Side-chain replacements in a minibinder against QbsD

The binder covers a mixed surface of QbsD, a protein from Gammaproteobacteria. A helix bearing tryptophan and glutamine, nonpolar strand residues, and loops rich in aromatic side chains make up the site, with acidic and basic groups scattered among them.

Target sequence: MLVLSQVQLDEIVKHAEKEHPIEACGLIVGPCGSNKPELVIPMHNSAASEVYFRFDSRQQLQVWRQMEEKELEPIVLYHSHSGSRAYPSREDLAFSVSPQIHHVILSTAPASRLELRSYRYVQGHAVEEIIKITQ

The 91-residue minibinder meets this surface mainly through its first helix.

Starting sequence: RNVRKNAAKYALLLANFSRTVVANRAQKGLDTRFSDDDLKTIRAIILAIDKYADTGDLKDLKDTVRKEEPKFADMNMPEEDAKEFVAAVMQ

Predicted structure:
Amino acid sequence: MLVLSQVQLDEIVKHAEKEHPIEACGLIVGPCGSNKPELVIPMHNSAASEVYFRFDSRQQLQVWRQMEEKELEPIVLYHSHSGSRAYPSREDLAFSVSPQIHHVILSTAPASRLELRSYRYVQGHAVEEIIKITQ
Amino acid sequence: RNVRKNAAKYALLLANFSRTVVANRAQKGLDTRFSDDDLKTIRAIILAIDKYADTGDLKDLKDTVRKEEPKFADMNMPEEDAKEFVAAVMQ
Repeated sequence: MLVLSQVQLDEIVKHAEKEHPIEACGLIVGPCGSNKPELVIPMHNSAASEVYFRFDSRQQLQVWRQMEEKELEPIVLYHSHSGSRAYPSREDLAFSVSPQIHHVILSTAPASRLELRSYRYVQGHAVEEIIKITQ
Repeated sequence: RNVRKNAAKYALLLANFSRTVVANRAQKGLDTRFSDDDLKTIRAIILAIDKYADTGDLKDLKDTVRKEEPKFADMNMPEEDAKEFVAAVMQ
């Protein structure tokens, strides 16, 4: 289960809608060992693509150094799909990331607008989890 | 000092490495599917990150990345992005 505040959800939605039809991407970080998302960090999609995303490498390194300094770790990796449902691509499933990280996908596609889903990637499989929104 | 903290960050670096390869291939009109050799390189680094998460052995992770580095160009990883990835792991 992933717990997000309404503020965190609003920030992700605002970012994805602003970038549409370019895929938005970013992180939510929180205190080390907490598994508690606290700070949304919108990232630049340096692929500038409607169907792919990648973090800007310089920005990723800057965010890494800030997390080290502030004792934070990545909790959520989020991105948007501009032309499809909130379901992970084959490429996402082929690359196992730490099962500790929540992969949040938001659709900005008209037919599935604001569909929001969260996944853990376990040994090449996507395991969907419930998102709980709090105040 | 916090092994889980650093392991998650290395996993994100590798995920972004893979996405950089895909984006570069797509921009050049190449097949974006990873070959068996591509996946072998990626899996080797994934396993080293998982081992680091369990053991704290950063030297093994760094050695694995150095061993795989010559293969990055064959994957269509852009030279500058490959250098940044390696530097981030070696810091």

All structures and outcomes here are computed predictions, and none has been measured. Each mutant is made from the best design so far and compared with it.

1. R19V, in helix 1, is predicted to diminish binding. The arginine lies against target F53 and R54 and forms a salt bridge with target D92. Valine is short and uncharged, so it probably cannot replace these interactions, although the mutant has no reliable modelled placement to confirm this.

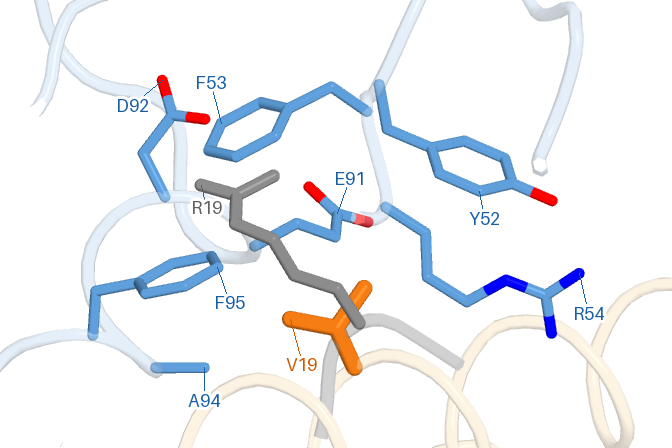
R19V near target F53, R54 and D92, with the old side chain gray, the new one orange and target residues blue. Here and below, any dashes link polar atoms that lie close in one sampled model; the text goes by what most predictions agree on, which may be fewer bonds.

2. R19E ranks far lower than the start. Its position on the target is uncertain, but the charge reversal suggests a cause: a carboxylate would face target D92, turning attraction into repulsion.

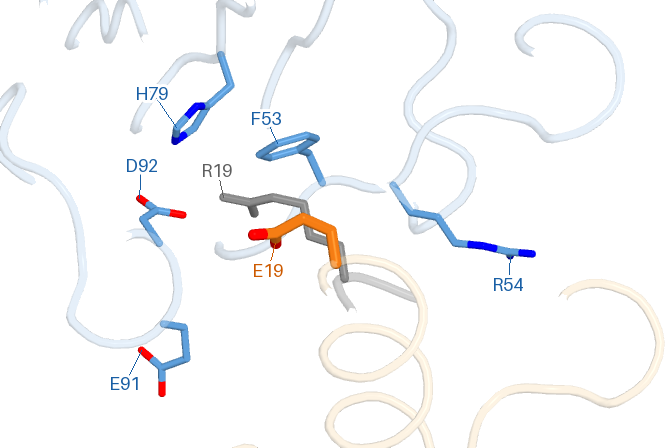
R19E with target F53, R54, E91 and D92.

3. Y10L is predicted to be deleterious. The helix 1 tyrosine rests against target W64, and leucine may be a poor substitute for its aromatic ring. The mutant complex is too uncertain to show what leucine does, and the starting design stays in place.

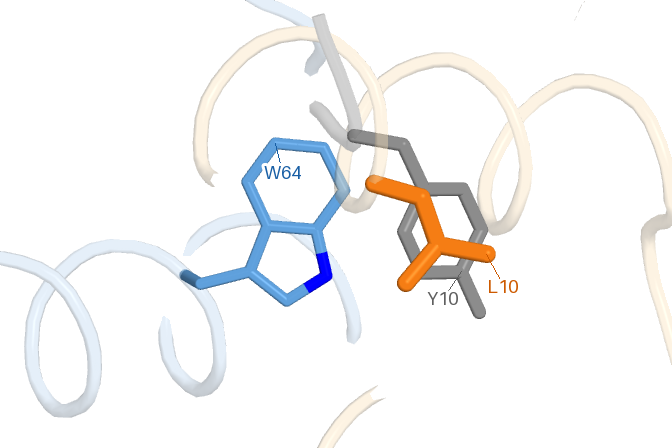
Y10L with target W64.

4. With A11Y, predicted affinity rises sharply. Alanine on helix 1 hardly reaches target loop residues V97 and S98, whereas tyrosine lies against both, plausibly covering surface that was left open. Binder A8, L12 and A15 also gain packing, though L12 loses its backbone hydrogen bond to target Q60. The replacement is carried forward.

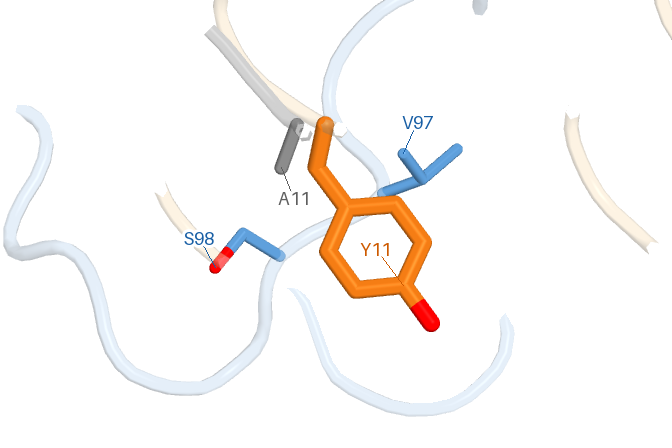
A11Y with target V97 and S98.

5. A15E is predicted to boost binding. Both side chains contact target F95 from helix 1, so the local contacts do not explain the gain. Elsewhere, binder K9 picks up packing with target M67 and P74, and binder Q91 loses a hydrogen bond to target R65. E15 joins Y11 in the best design so far.

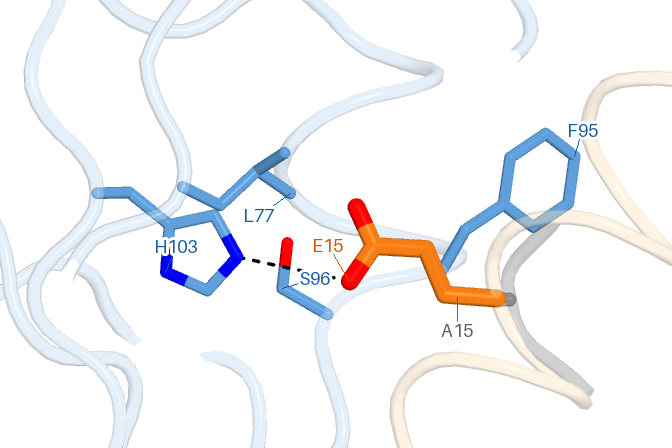
A15E with target L77, F95, S96 and H103.

6. T20D ranks lower and is dropped. Threonine on helix 1 touches target R54, and aspartate keeps that contact while adding a salt bridge. The contacts alone would suggest a gain; aspartate's poor fit to helices or the cost of shedding its water may outweigh the new pairing.

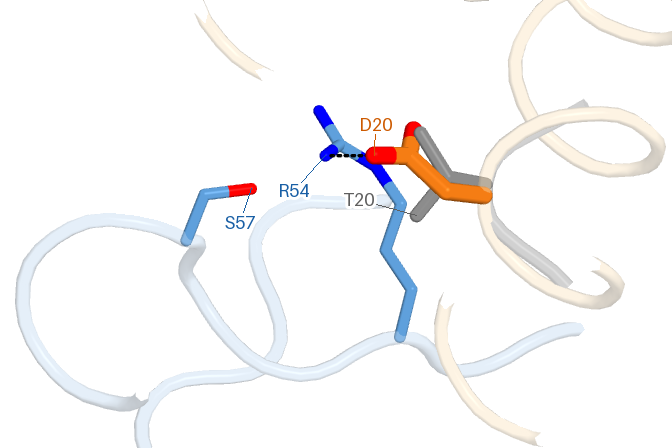
T20D with target R54 and S57.

7. K9R is predicted to be neutral. Arginine preserves this helix 1 position's packing with target W64 and P74 and its hydrogen bonds to target W64 and L72, while trading contact with target M67 for E68. Either long, basic side chain seems to serve, and lysine stays.

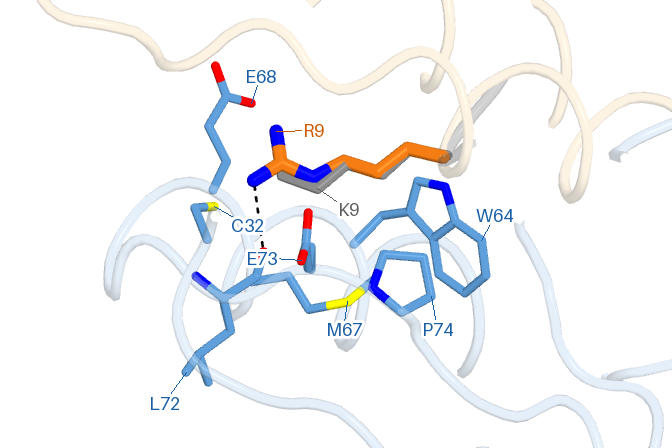
K9R with target W64, M67, E68, L72 and P74.

8. A26I leaves the ranking about the same and is not kept. Alanine touches target Y52, but isoleucine finds no lasting partner. Binder A23, a turn earlier in helix 1, takes up the contact with that ring, which may compensate.

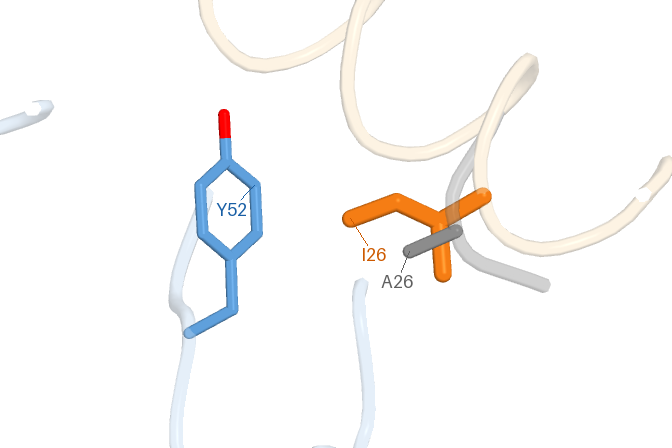
A26I with target Y52.

9. Predicted affinity holds steady with K9F. Phenylalanine gives up the hydrogen bonds to target W64 and L72 but lies against target W64, M67, E73 and P74. Ring packing may offset the polar losses, though other helix 1 contacts shift too. Lysine is retained.

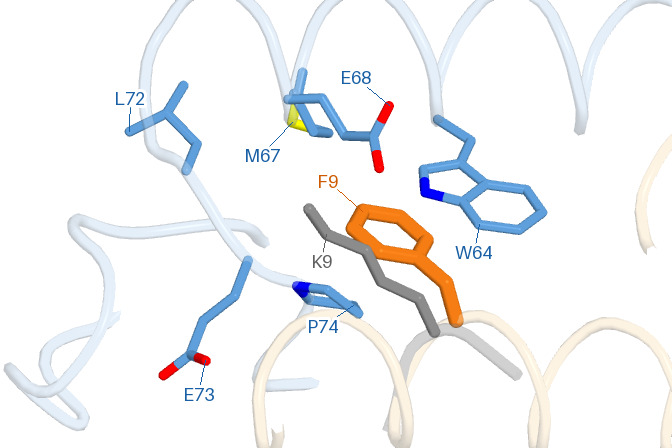
K9F with target W64, M67, L72, E73 and P74.

10. E15S ranks level with the best design so far and is not adopted. Glutamate's packing against target F95 gives way to a hydrogen bond from serine to that residue's backbone, perhaps an even exchange. Binder Q91 regains its hydrogen bond to target R65, while binder N16 loses its bond to target Q60.

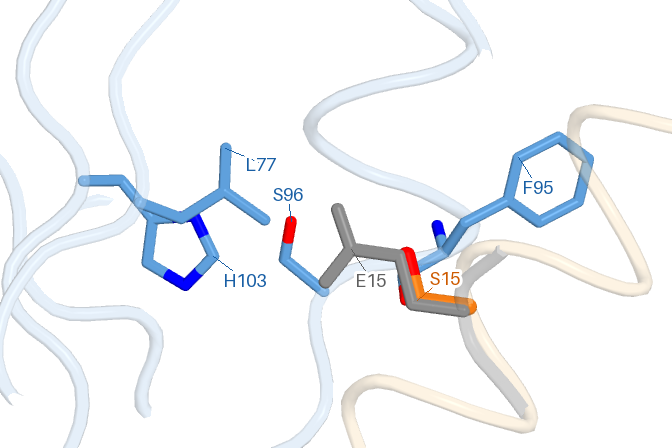
E15S with target L77, F95, S96 and H103.

11. E80D, in helix 4, is predicted to be neutral. Neither acid engages the target consistently, so shortening the side chain while keeping its charge probably goes unfelt at the interface. Glutamate remains.

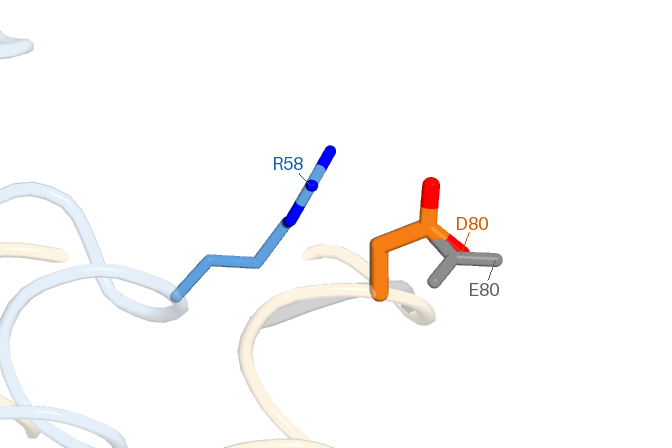
E80D with target R58.

12. E84N is predicted to be beneficial. The helix 4 glutamate contacts target helix residues S57 and R58, with a salt bridge to the latter. Asparagine keeps the packing and exchanges the bridge for a hydrogen bond to target S57. Binder E15 also gains contact with target S96 and V97, including a hydrogen bond to the V97 backbone, so part of the benefit may arise away from the replacement. N84 is carried forward.

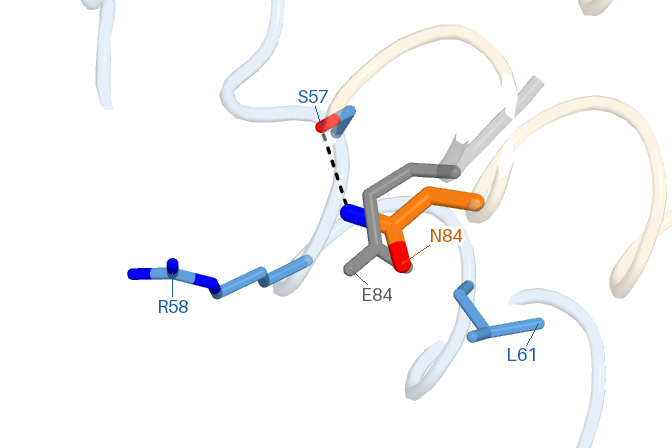
E84N with target S57, R58 and L61.

13. E15D makes little difference to predicted affinity. Glutamate now spans target F95, S96 and V97, while the shorter aspartate only grazes the surface and loses the hydrogen bond. Those contacts therefore appear dispensable, or are offset as binder A7 reaches target Q100 and binder V22 meets target Y52. E15 stays.

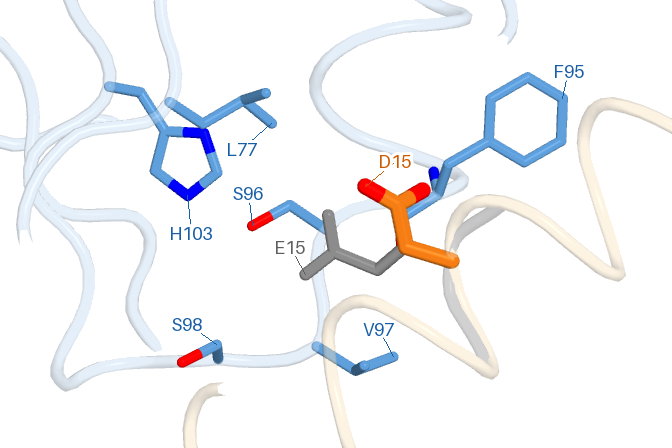
E15D with target L77, F95, S96 and V97.

14. Predicted affinity falls with L13Q, which is set aside. Both residues sit on helix 1 against target Q60 and W64, but a polar amide probably suits the tryptophan less well than leucine's hydrocarbon does. Among other shifts, binder N6 loses its hydrogen bond and packing with target E73.

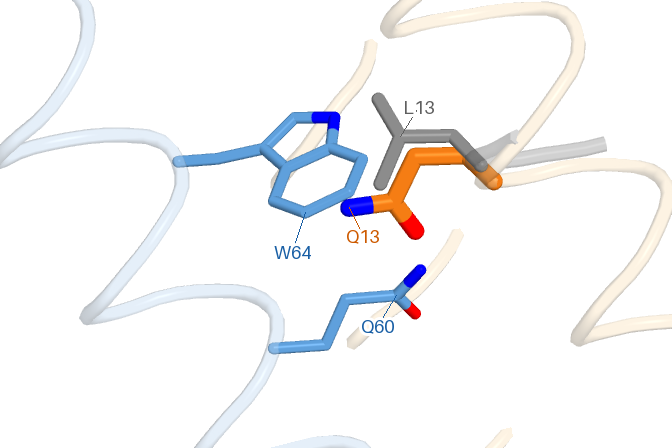
L13Q with target Q60 and W64.

15. S18T ranks about the same, and serine is kept. Either residue touches target F95 from helix 1, and no other contacts change. The extra methyl group seems to fit without adding anything useful.

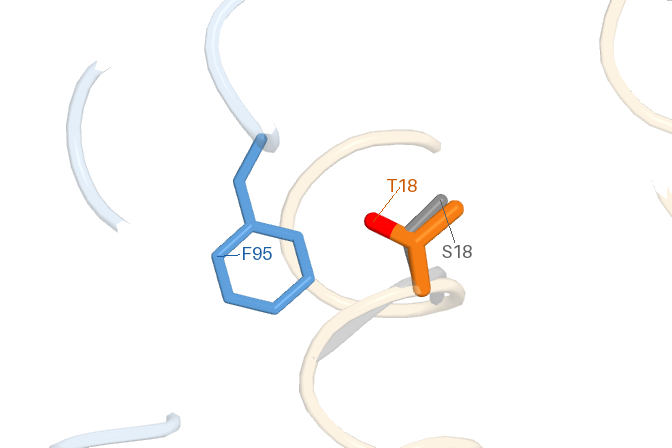
S18T with target F95.

16. A23M is predicted to leave binding essentially unchanged. Alanine only brushes target Y52 and R54, whereas methionine contacts both and extends to target A47. The cost of ordering a flexible side chain may cancel the added packing, and alanine stays.

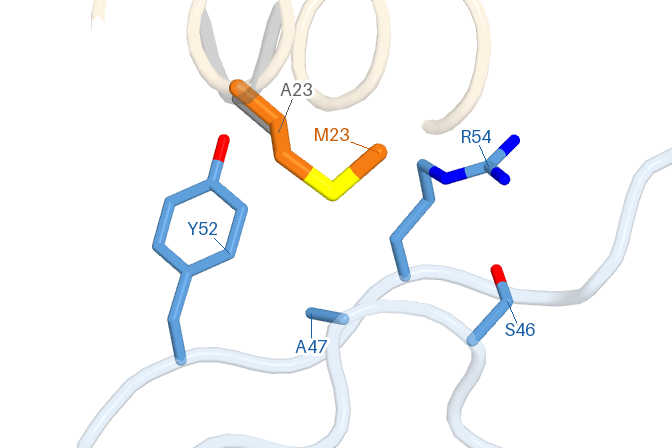
A23M with target A47, Y52 and R54.

17. K9F, now in the design carrying N84, ranks lower and is rejected. Here lysine forms a salt bridge with target E68, which it lacks in the parent of mutant 9. Phenylalanine contacts target W64, M67 and P74 but forfeits that bridge and the backbone hydrogen bond to W64, while binder E15 loses its hold on target V97. The lost bridge and loop contact may explain why a previously neutral replacement now carries a cost.

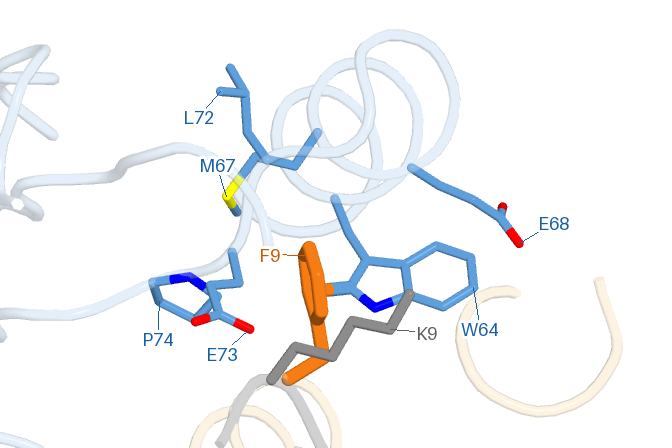
K9F with target W64, M67, E68 and P74.

18. R19W is predicted to diminish binding. Arginine lies among target Y52, F53 and F95, with backbone-mediated hydrogen bonds to Y52 and F53 and a salt bridge to target D92. Tryptophan spreads further, reaching target R54 and E91, but makes none of those polar links. Broader packing apparently cannot replace them, and arginine is retained.

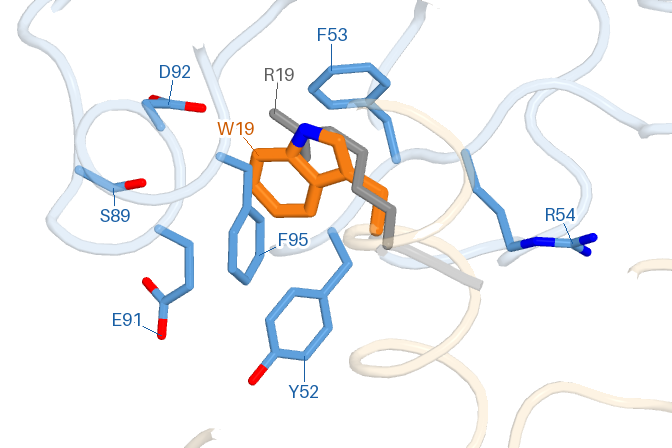
R19W with target Y52, F53, R54, E91, D92 and F95.

19. R19L ranks lower and is not kept. Leucine maintains contact with target F53 and F95 but loses target Y52, the hydrogen bonds and the bridge to target D92. Binder T20 also loses its hydrogen bond to target R54. Hydrocarbon alone seems to do only part of arginine's job.

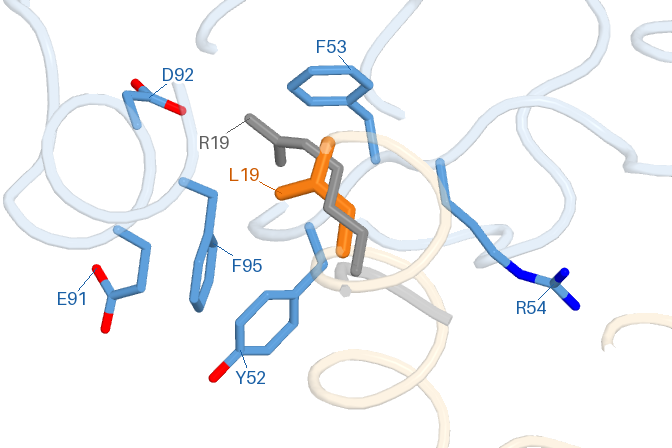
R19L with target Y52, F53, D92 and F95.

The best design overall is mutant 12, which carries A11Y, A15E and E84N. It ranks far higher than the start, and its interface is predicted with confidence.

Final sequence: RNVRKNAAKYYLLLENFSRTVVANRAQKGLDTRFSDDDLKTIRAIILAIDKYADTGDLKDLKDTVRKEEPKFADMNMPEEDAKNFVAAVMQ

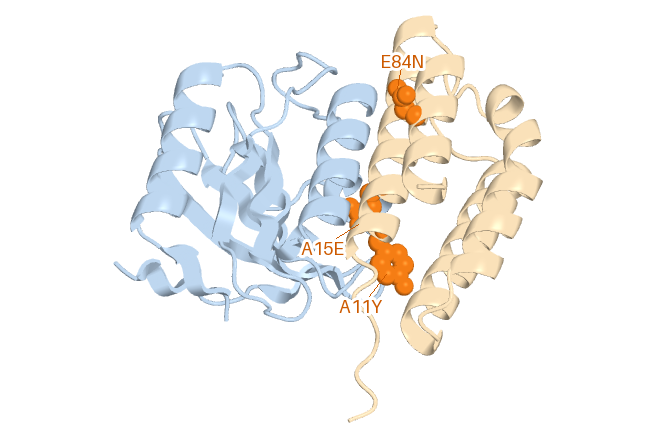
The final complex, with the target pale blue, the binder pale orange and the side chains from A11Y, A15E and E84N as orange spheres.

The predictions favor a binder whose first helix combines nonpolar packing with well-placed positive charges. Binder position 19 does best with arginine, which can lie among the target's aromatic rings and pair with target D92; the nonpolar and aromatic alternatives tried rank lower, and glutamate far lower. Tyrosine at binder position 11, covering target V97 and S98, gives the largest predicted gain. Around target W64, the preferred binder residues are leucine at 13, a long basic side chain at 9 and tyrosine at 10, although the last has no steady contact in the final model.

At binder position 15, glutamate outranks alanine, and serine or aspartate does about as well as glutamate. On helix 4, asparagine at 84 is favored opposite target S57 and R58. The replacements tried at binder positions 18, 23, 26 and 80 are tolerated without predicted benefit. The predictions argue against adding bulk merely to enlarge the contact, and against assuming that a target arginine needs an acidic partner: at binder positions 20 and 84, a neutral polar side chain ranks above an acid that forms a salt bridge.